User: The target is the ribosomal-protein-alanine acetyltransferase RimJ from Rubrivivax: MPIETARLNLLTPEKVSAEAVQRYFVANRAFLAHWEPRRPDDYYDLPTISKMVETQQEQFRARTGVNFYLTRQGSAEVIGTIGFSNIVYGCFLSCFLGYRSSQGNEGQGLMQEALRAAIQWVFDSIALHRIEANVMPRNLASKRVLERLGFELEGSSRRYLKINDVWEDHQHYVLLNEGVE

The starting design is a 74-residue minibinder: GITLEEARELAREIIGMVSEVLGDSKPGYRLHIRLRRILYRIEEMPDLDPEEVLEEVEEVYEDFLEEAEKKRRQ

What is the site like?

Advisor: It spans strands and loops of RimJ. Nonpolar residues such as Val88, Phe92, Phe96 and Leu161 mix with polar Ser85, Asn86 and Tyr160 and charged Arg130 and Glu132. Pro37 and all residues numbered above 74 belong to the target. Every structure and outcome here comes from computational prediction, with no assay behind it. The starting binder cannot be placed reliably on this surface.

User: What does E44F do in the binder's second helix?

Advisor: E44F is computed to be unfavorable. An aromatic ring replaces an acid, but neither version docks convincingly, so contacts cannot explain the result. The starting design remains the current lead.

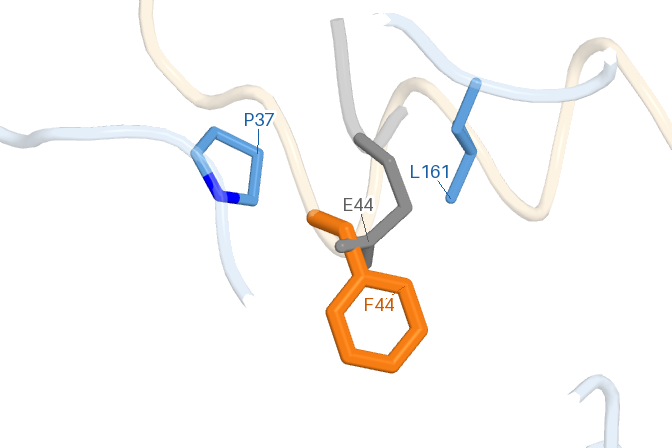
E44F is shown with the old side chain in gray, the new one in orange, and target Pro37 and Leu161 in blue. Dashes in these pictures mark polar contacts in a single prediction; some don't hold up in repeat predictions, and the text doesn't count them.

User: And R41I, on the same helix?

Advisor: This mutant is also computed to be unfavorable. It trades a long, positive side chain for a branched hydrophobic one, and the binder's placement stays too uncertain to suggest a cause.

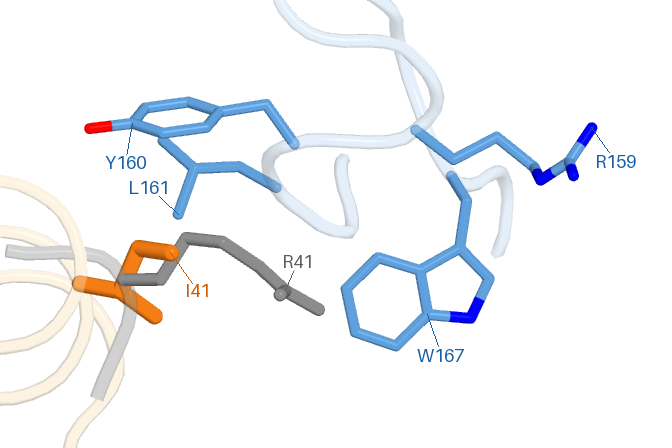
R41I is shown with target Tyr160, Leu161 and Trp167.

User: What about S19G in the first helix?

Advisor: S19G is computed to be about neutral and is not kept. Removing the small serine side chain leaves the binding mode unresolved.

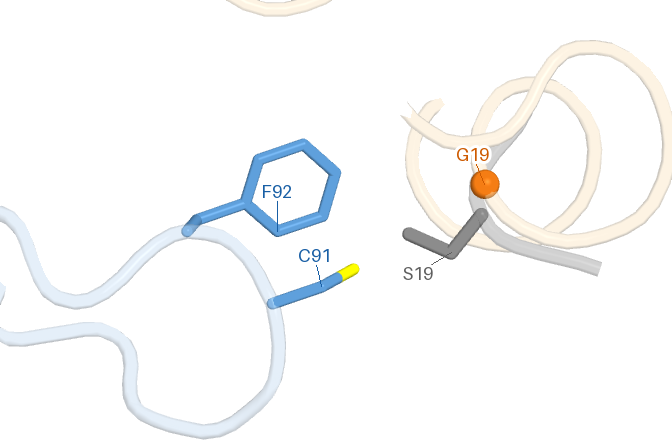
S19G appears with target Cys91 and Phe92.

User: How does E44K/M45R fare?

Advisor: The pair is computed to be unfavorable. It adds positive charge at the end of the second helix and in the following loop, but there is no trustworthy geometry to interpret.

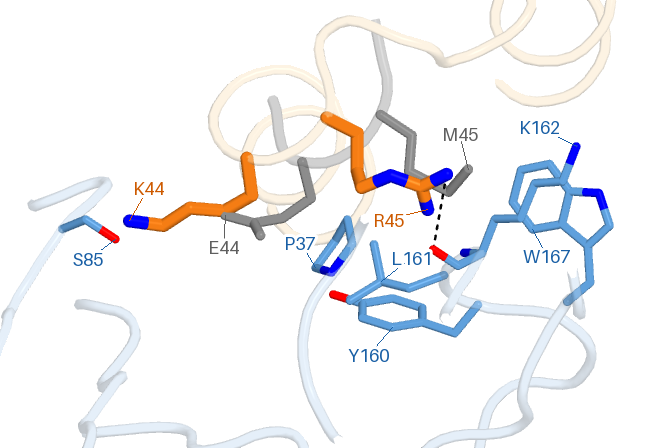
E44K/M45R is drawn with target Pro37, Leu161, Lys162 and Trp167.

User: What happens with S19N/R37Y?

Advisor: Against the starting design, it is computed to be unfavorable. The first helix gains an amide and the second swaps a positive charge for an aromatic ring. Docking remains uncertain, and the two effects cannot be separated.

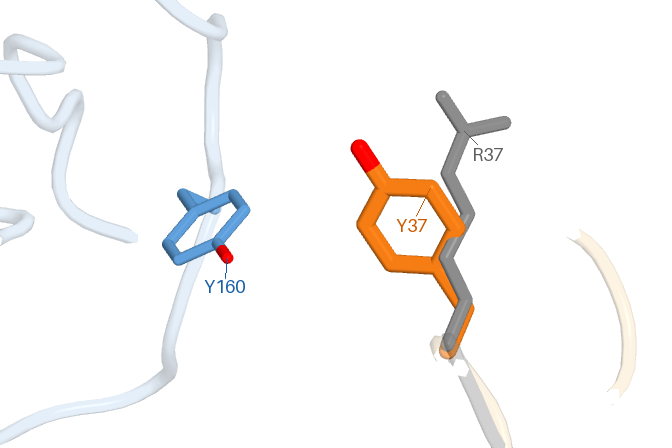
R37Y is shown with target Tyr160, with the old binder laid onto the new pose.

User: And S19E/E43Q?

Advisor: S19E/E43Q is computed to be strongly favorable and becomes the current lead. The binder now takes a well-defined position, with its Glu19 against target Phe92 and its Gln43 hydrogen bonding to Ser85 and Asn86. Glutamine can both donate and accept hydrogen bonds without carrying a charge, which may suit that polar patch, though either mutation could account for the gain.

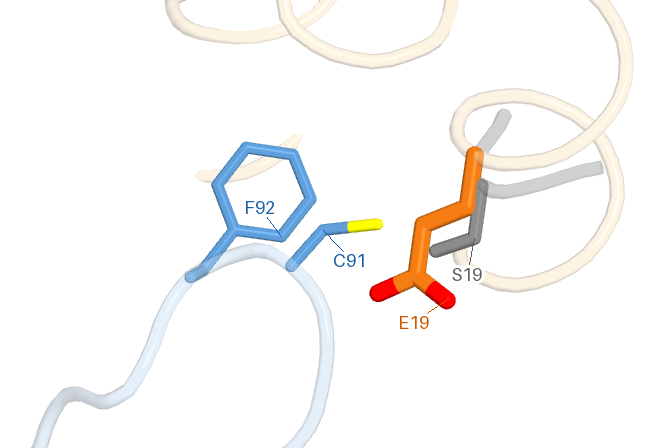
S19E is shown with target Cys91 and Phe92.

User: What does D24P/H32F do on that background?

Advisor: It is computed to be favorable, and both mutations carry forward. Binder His32 rested on target Phe92, while Phe32 also reaches Ser94. In the binder's loop, Pro24 grazes Cys91, where Asp24 had no lasting contact. Binder Arg37 and Arg41 lose their packing with Phe96 and Leu161, respectively. A more hydrophobic ring beside Phe92, a stiffer loop, or both may outweigh those losses.

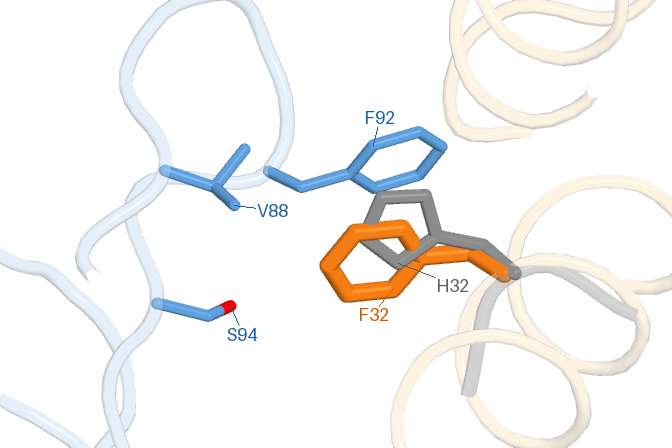
H32F appears with target Val88, Phe92 and Ser94.

User: How about R36N in the second helix?

Advisor: R36N is computed to be favorable and joins the current lead. Binder Arg36 hydrogen bonded to Asn86 and the Ser94 backbone and lay against Asn86, Val88 and Phe96. Asn36 keeps only the Phe96 contact, and binder Tyr29 loses its hydrogen bond to Arg130. In return, binder Ile15, Pro24 and Phe32 settle against Phe92, Cys91 and Val88, respectively. Removing a charge from partly nonpolar surroundings may let the binder seat better.

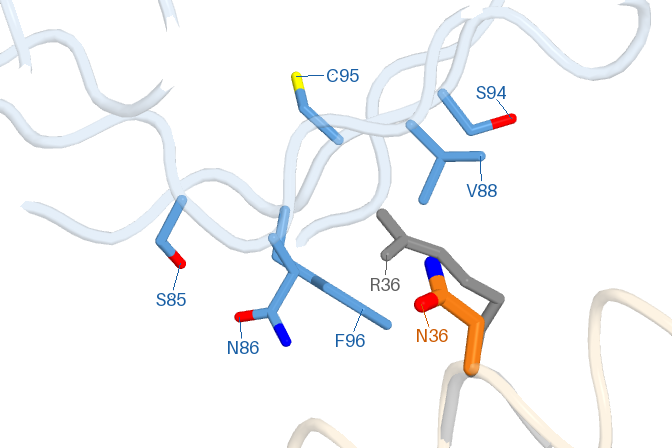
R36N is drawn with target Asn86, Val88, Ser94 and Phe96.

User: And the same substitution next door, R37N?

Advisor: That one is computed to be unfavorable. Binder Arg37 forms salt bridges with Glu132 and Glu154 and packs with Phe96, Tyr160 and His172. Asn37 reaches only Tyr160. Although binder Tyr29 gains hydrogen bonds, arginine's reach and charge pairing seem to be worth more, even with the target's positive Arg130 nearby.

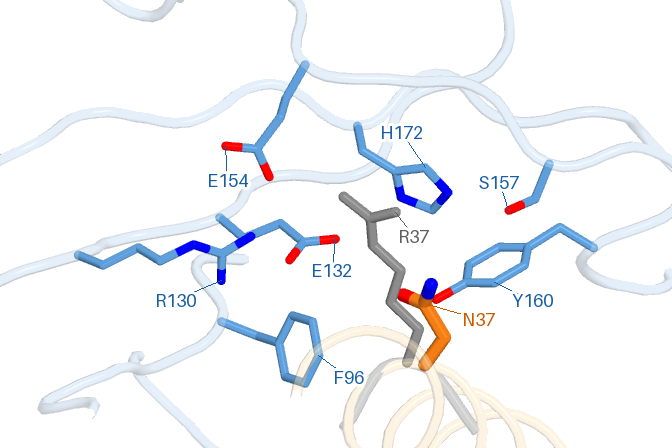
R37N is shown with target Arg130, Glu132, Glu154, Tyr160 and His172.

User: What about R37K/M45N?

Advisor: This mutant is computed to be unfavorable. Binder Lys37 keeps both salt bridges but stops packing against Phe96 and Glu132. Binder Asn45 gains a hydrogen bond to the Lys162 backbone while giving up methionine's contacts with target Pro37 and Trp167. Lost packing at either position could be the cost, as could a hydrogen bond lost between binder Gln43 and Asn86.

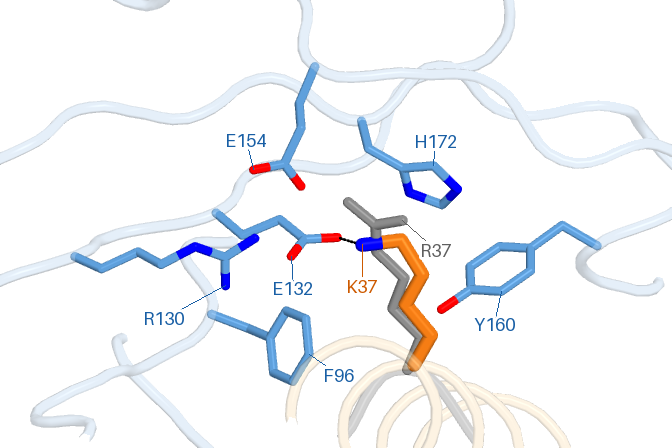
R37K appears with target Phe96, Glu132, Glu154 and Tyr160.

User: How does N36M/E44M compare?

Advisor: Computed to be favorable, it becomes the current lead. Binder Met36 extends beyond Phe96 to Asn86, Val88 and Ser94, covering much of arginine's former ground without the charge. Binder Met44 keeps glutamate's contact with Leu161 and adds target Pro37. Elsewhere, binder Arg12 hydrogen bonds to the Ile87 backbone, and Tyr29 regains its bond to Arg130. Flexible nonpolar chains plausibly suit both spots, but their separate contributions are unknown.

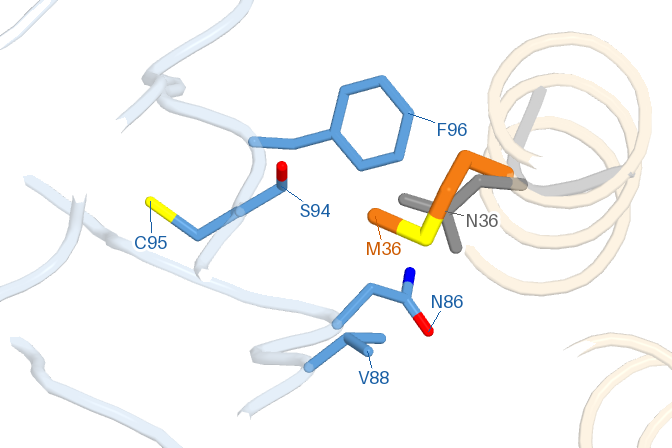
N36M is shown with target Asn86, Val88, Ser94 and Phe96.

User: What comes of E19M/Q43H?

Advisor: The combination is computed to be unfavorable. Binder Met19 adds contacts with Val88 and Phe92 but loses glutamate's hydrogen bond to the Cys91 backbone. Binder His43 merely leans on Ser85, where glutamine bonded to both Ser85 and Asn86. The extra nonpolar contact apparently does not repay these polar losses.

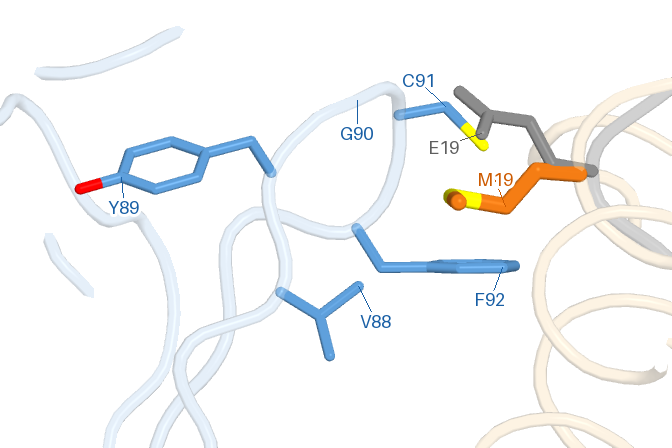
E19M is drawn with target Val88, Gly90, Cys91 and Phe92.

User: And R41Y/Q43Y?

Advisor: R41Y/Q43Y is computed to be strongly unfavorable. Binder Arg41 hydrogen bonds to the Tyr160 backbone and lies along Tyr160 and Leu161. Tyr41 touches Leu161 and Trp167 without that bond, and binder Tyr43 contacts Ser85 without glutamine's hydrogen bonds. The rigid rings probably cannot put their polar groups where the flexible chains did.

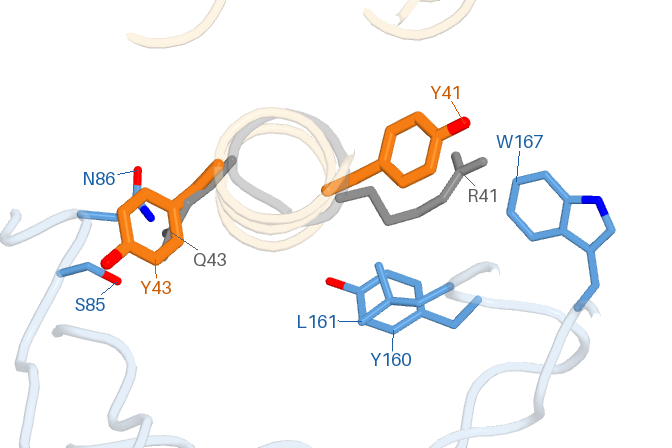
R41Y/Q43Y appears with target Ser85, Asn86, Tyr160, Leu161 and Trp167.

User: What is the effect of F32L/M45Q?

Advisor: It is computed to be unfavorable. Binder Leu32 holds on to Phe92 but loses Val88 and Ser94. Binder Gln45 bonds to the Lys162 backbone but loses Leu161 and Trp167. Both mutations reduce packing, so either may be responsible.

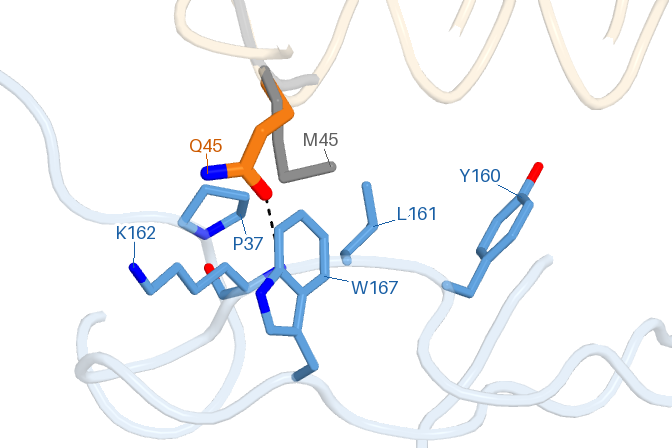
M45Q is shown with target Pro37, Leu161, Lys162 and Trp167.

User: How does R37W/Q43E turn out?

Advisor: This pair is computed to be unfavorable by a wide margin. Binder Trp37 still contacts Tyr160 and His172, but a hydrogen bond replaces the salt bridge to Glu132. Binder Glu43 retains the bonds to Ser85 and Asn86. With so many contacts preserved, charge is a likely explanation: a positive partner for Glu132 disappears, and an acid returns to position 43.

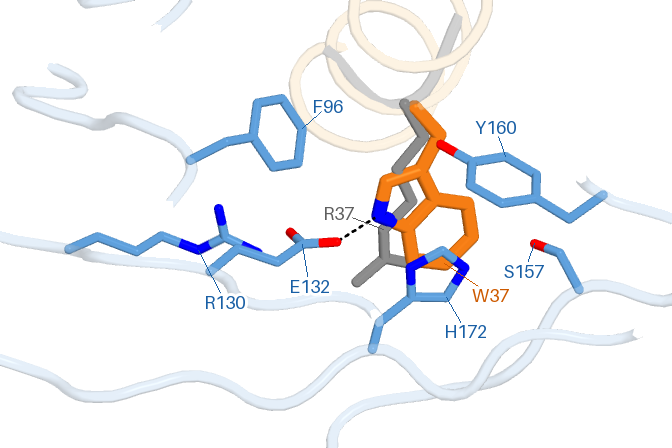
R37W is drawn with target Phe96, Glu132, Tyr160 and His172.

User: What about F32M/Y40F?

Advisor: F32M/Y40F is computed to be unfavorable. Binder Met32 keeps Phe92 and Ser94 but loses Val88. Binder Phe40 meets Phe96, Asn134 and Tyr160 just as tyrosine does. The contacts hint at position 32, though a role for the missing hydroxyl cannot be excluded.

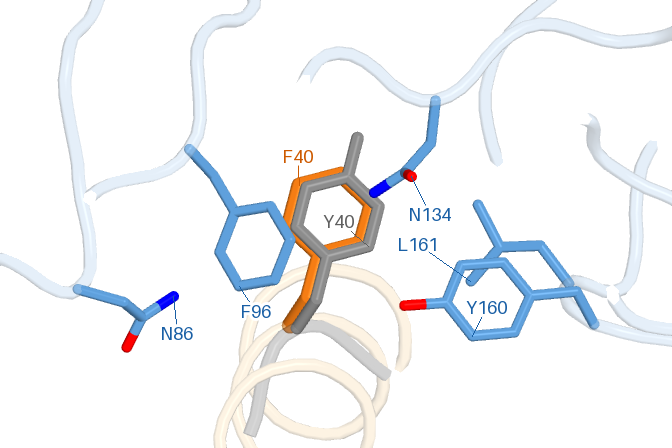
Y40F appears with target Phe96, Asn134 and Tyr160.

User: And I15F/G23M, in the first helix and the loop after it?

Advisor: Together they are computed to be unfavorable. Binder Ile15 and Gly23 only brush the target, whereas Phe15 presses on Val88 and Phe92, and Met23 on Cys91. However, binder Arg12 loses its bond to Ile87, and binder Val18 and Glu19 lose contact with Phe92 and Gly90, respectively. The added bulk may shift the first helix.

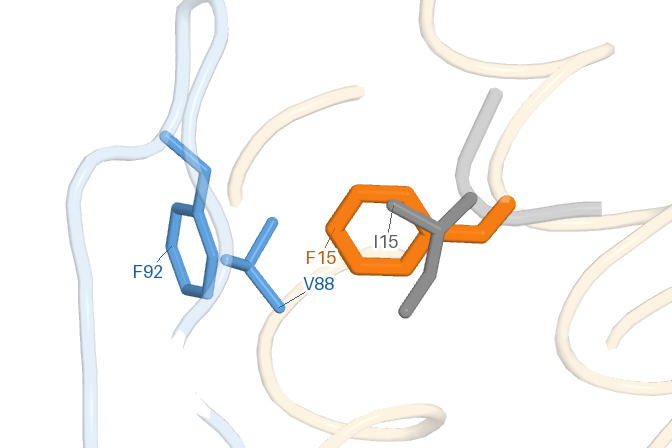
I15F is shown with target Val88 and Phe92.

User: What does M36V/R37Y do?

Advisor: The mutant is computed to be strongly unfavorable. The short binder Val36 reaches only Phe96. Binder Tyr37 hydrogen bonds to Glu132 but loses the salt bridge and the backbone hydrogen bond to Tyr160. Binder Tyr29 and Ile33 also stop packing against Arg130. Packing and charge pairing thus appear to suffer together at the middle of the interface.

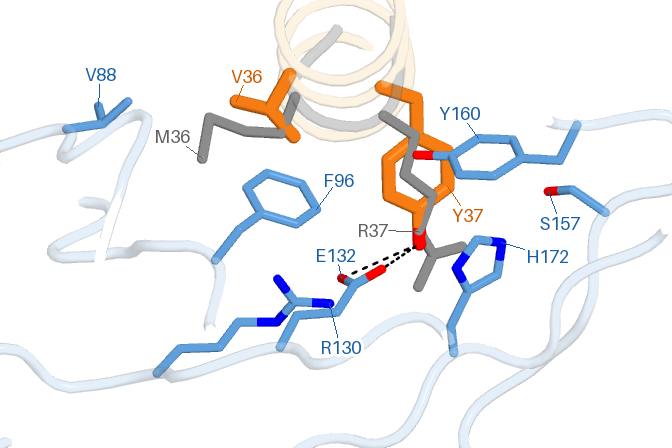
M36V/R37Y is drawn with target Val88, Phe96, Arg130, Glu132 and Tyr160.

User: Which design ranks best overall?

Advisor: The one carrying S19E/D24P/H32F/R36M/E43Q/E44M relative to the start. It is computed to be far more favorable than the starting design, and its interface is predicted with confidence.

Its sequence is: GITLEEARELAREIIGMVEEVLGPSKPGYRLFIRLMRILYRIQMMPDLDPEEVLEEVEEVYEDFLEEAEKKRRQ

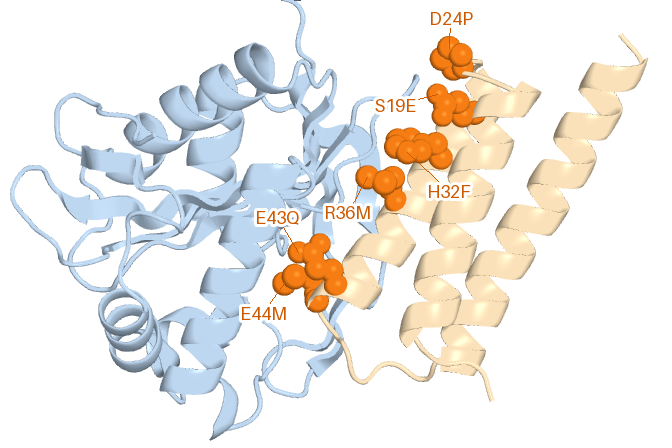
The whole final complex shows the target in pale blue and the binder in pale orange, with side chains that differ from the start as orange spheres.

User: So what does this target want from a binder?

Advisor: The predictions favor an interface carried mainly by the binder's second helix. For packing, they favor aromatic Phe32 against target Val88 and Phe92, a long uncharged Met36 between Val88 and Phe96, and Tyr40 against Phe96 and Tyr160. Nonpolar Met44 and Met45 on the binder cover the patch formed by target Pro37, Leu161 and Trp167.

The preferred polar residues on the binder are Arg37 paired with Glu132, Arg41 reaching the Tyr160 backbone, and neutral Gln43 bonding to Ser85 and Asn86. Binder Glu19 and Pro24 meet the target loop at Cys91. Most of these preferences come from paired mutations, so the clearest individual evidence is for keeping arginine at 37 and replacing it at 36.

The predictions disfavor mutants with rings at binder positions 37, 41 or 43, polar side chains at 45, nonaromatic ones at 32, or extra bulk at 15 and 23. Added packing tends not to pay when it displaces the hydrogen bonds and salt bridge around the nonpolar core of the interface.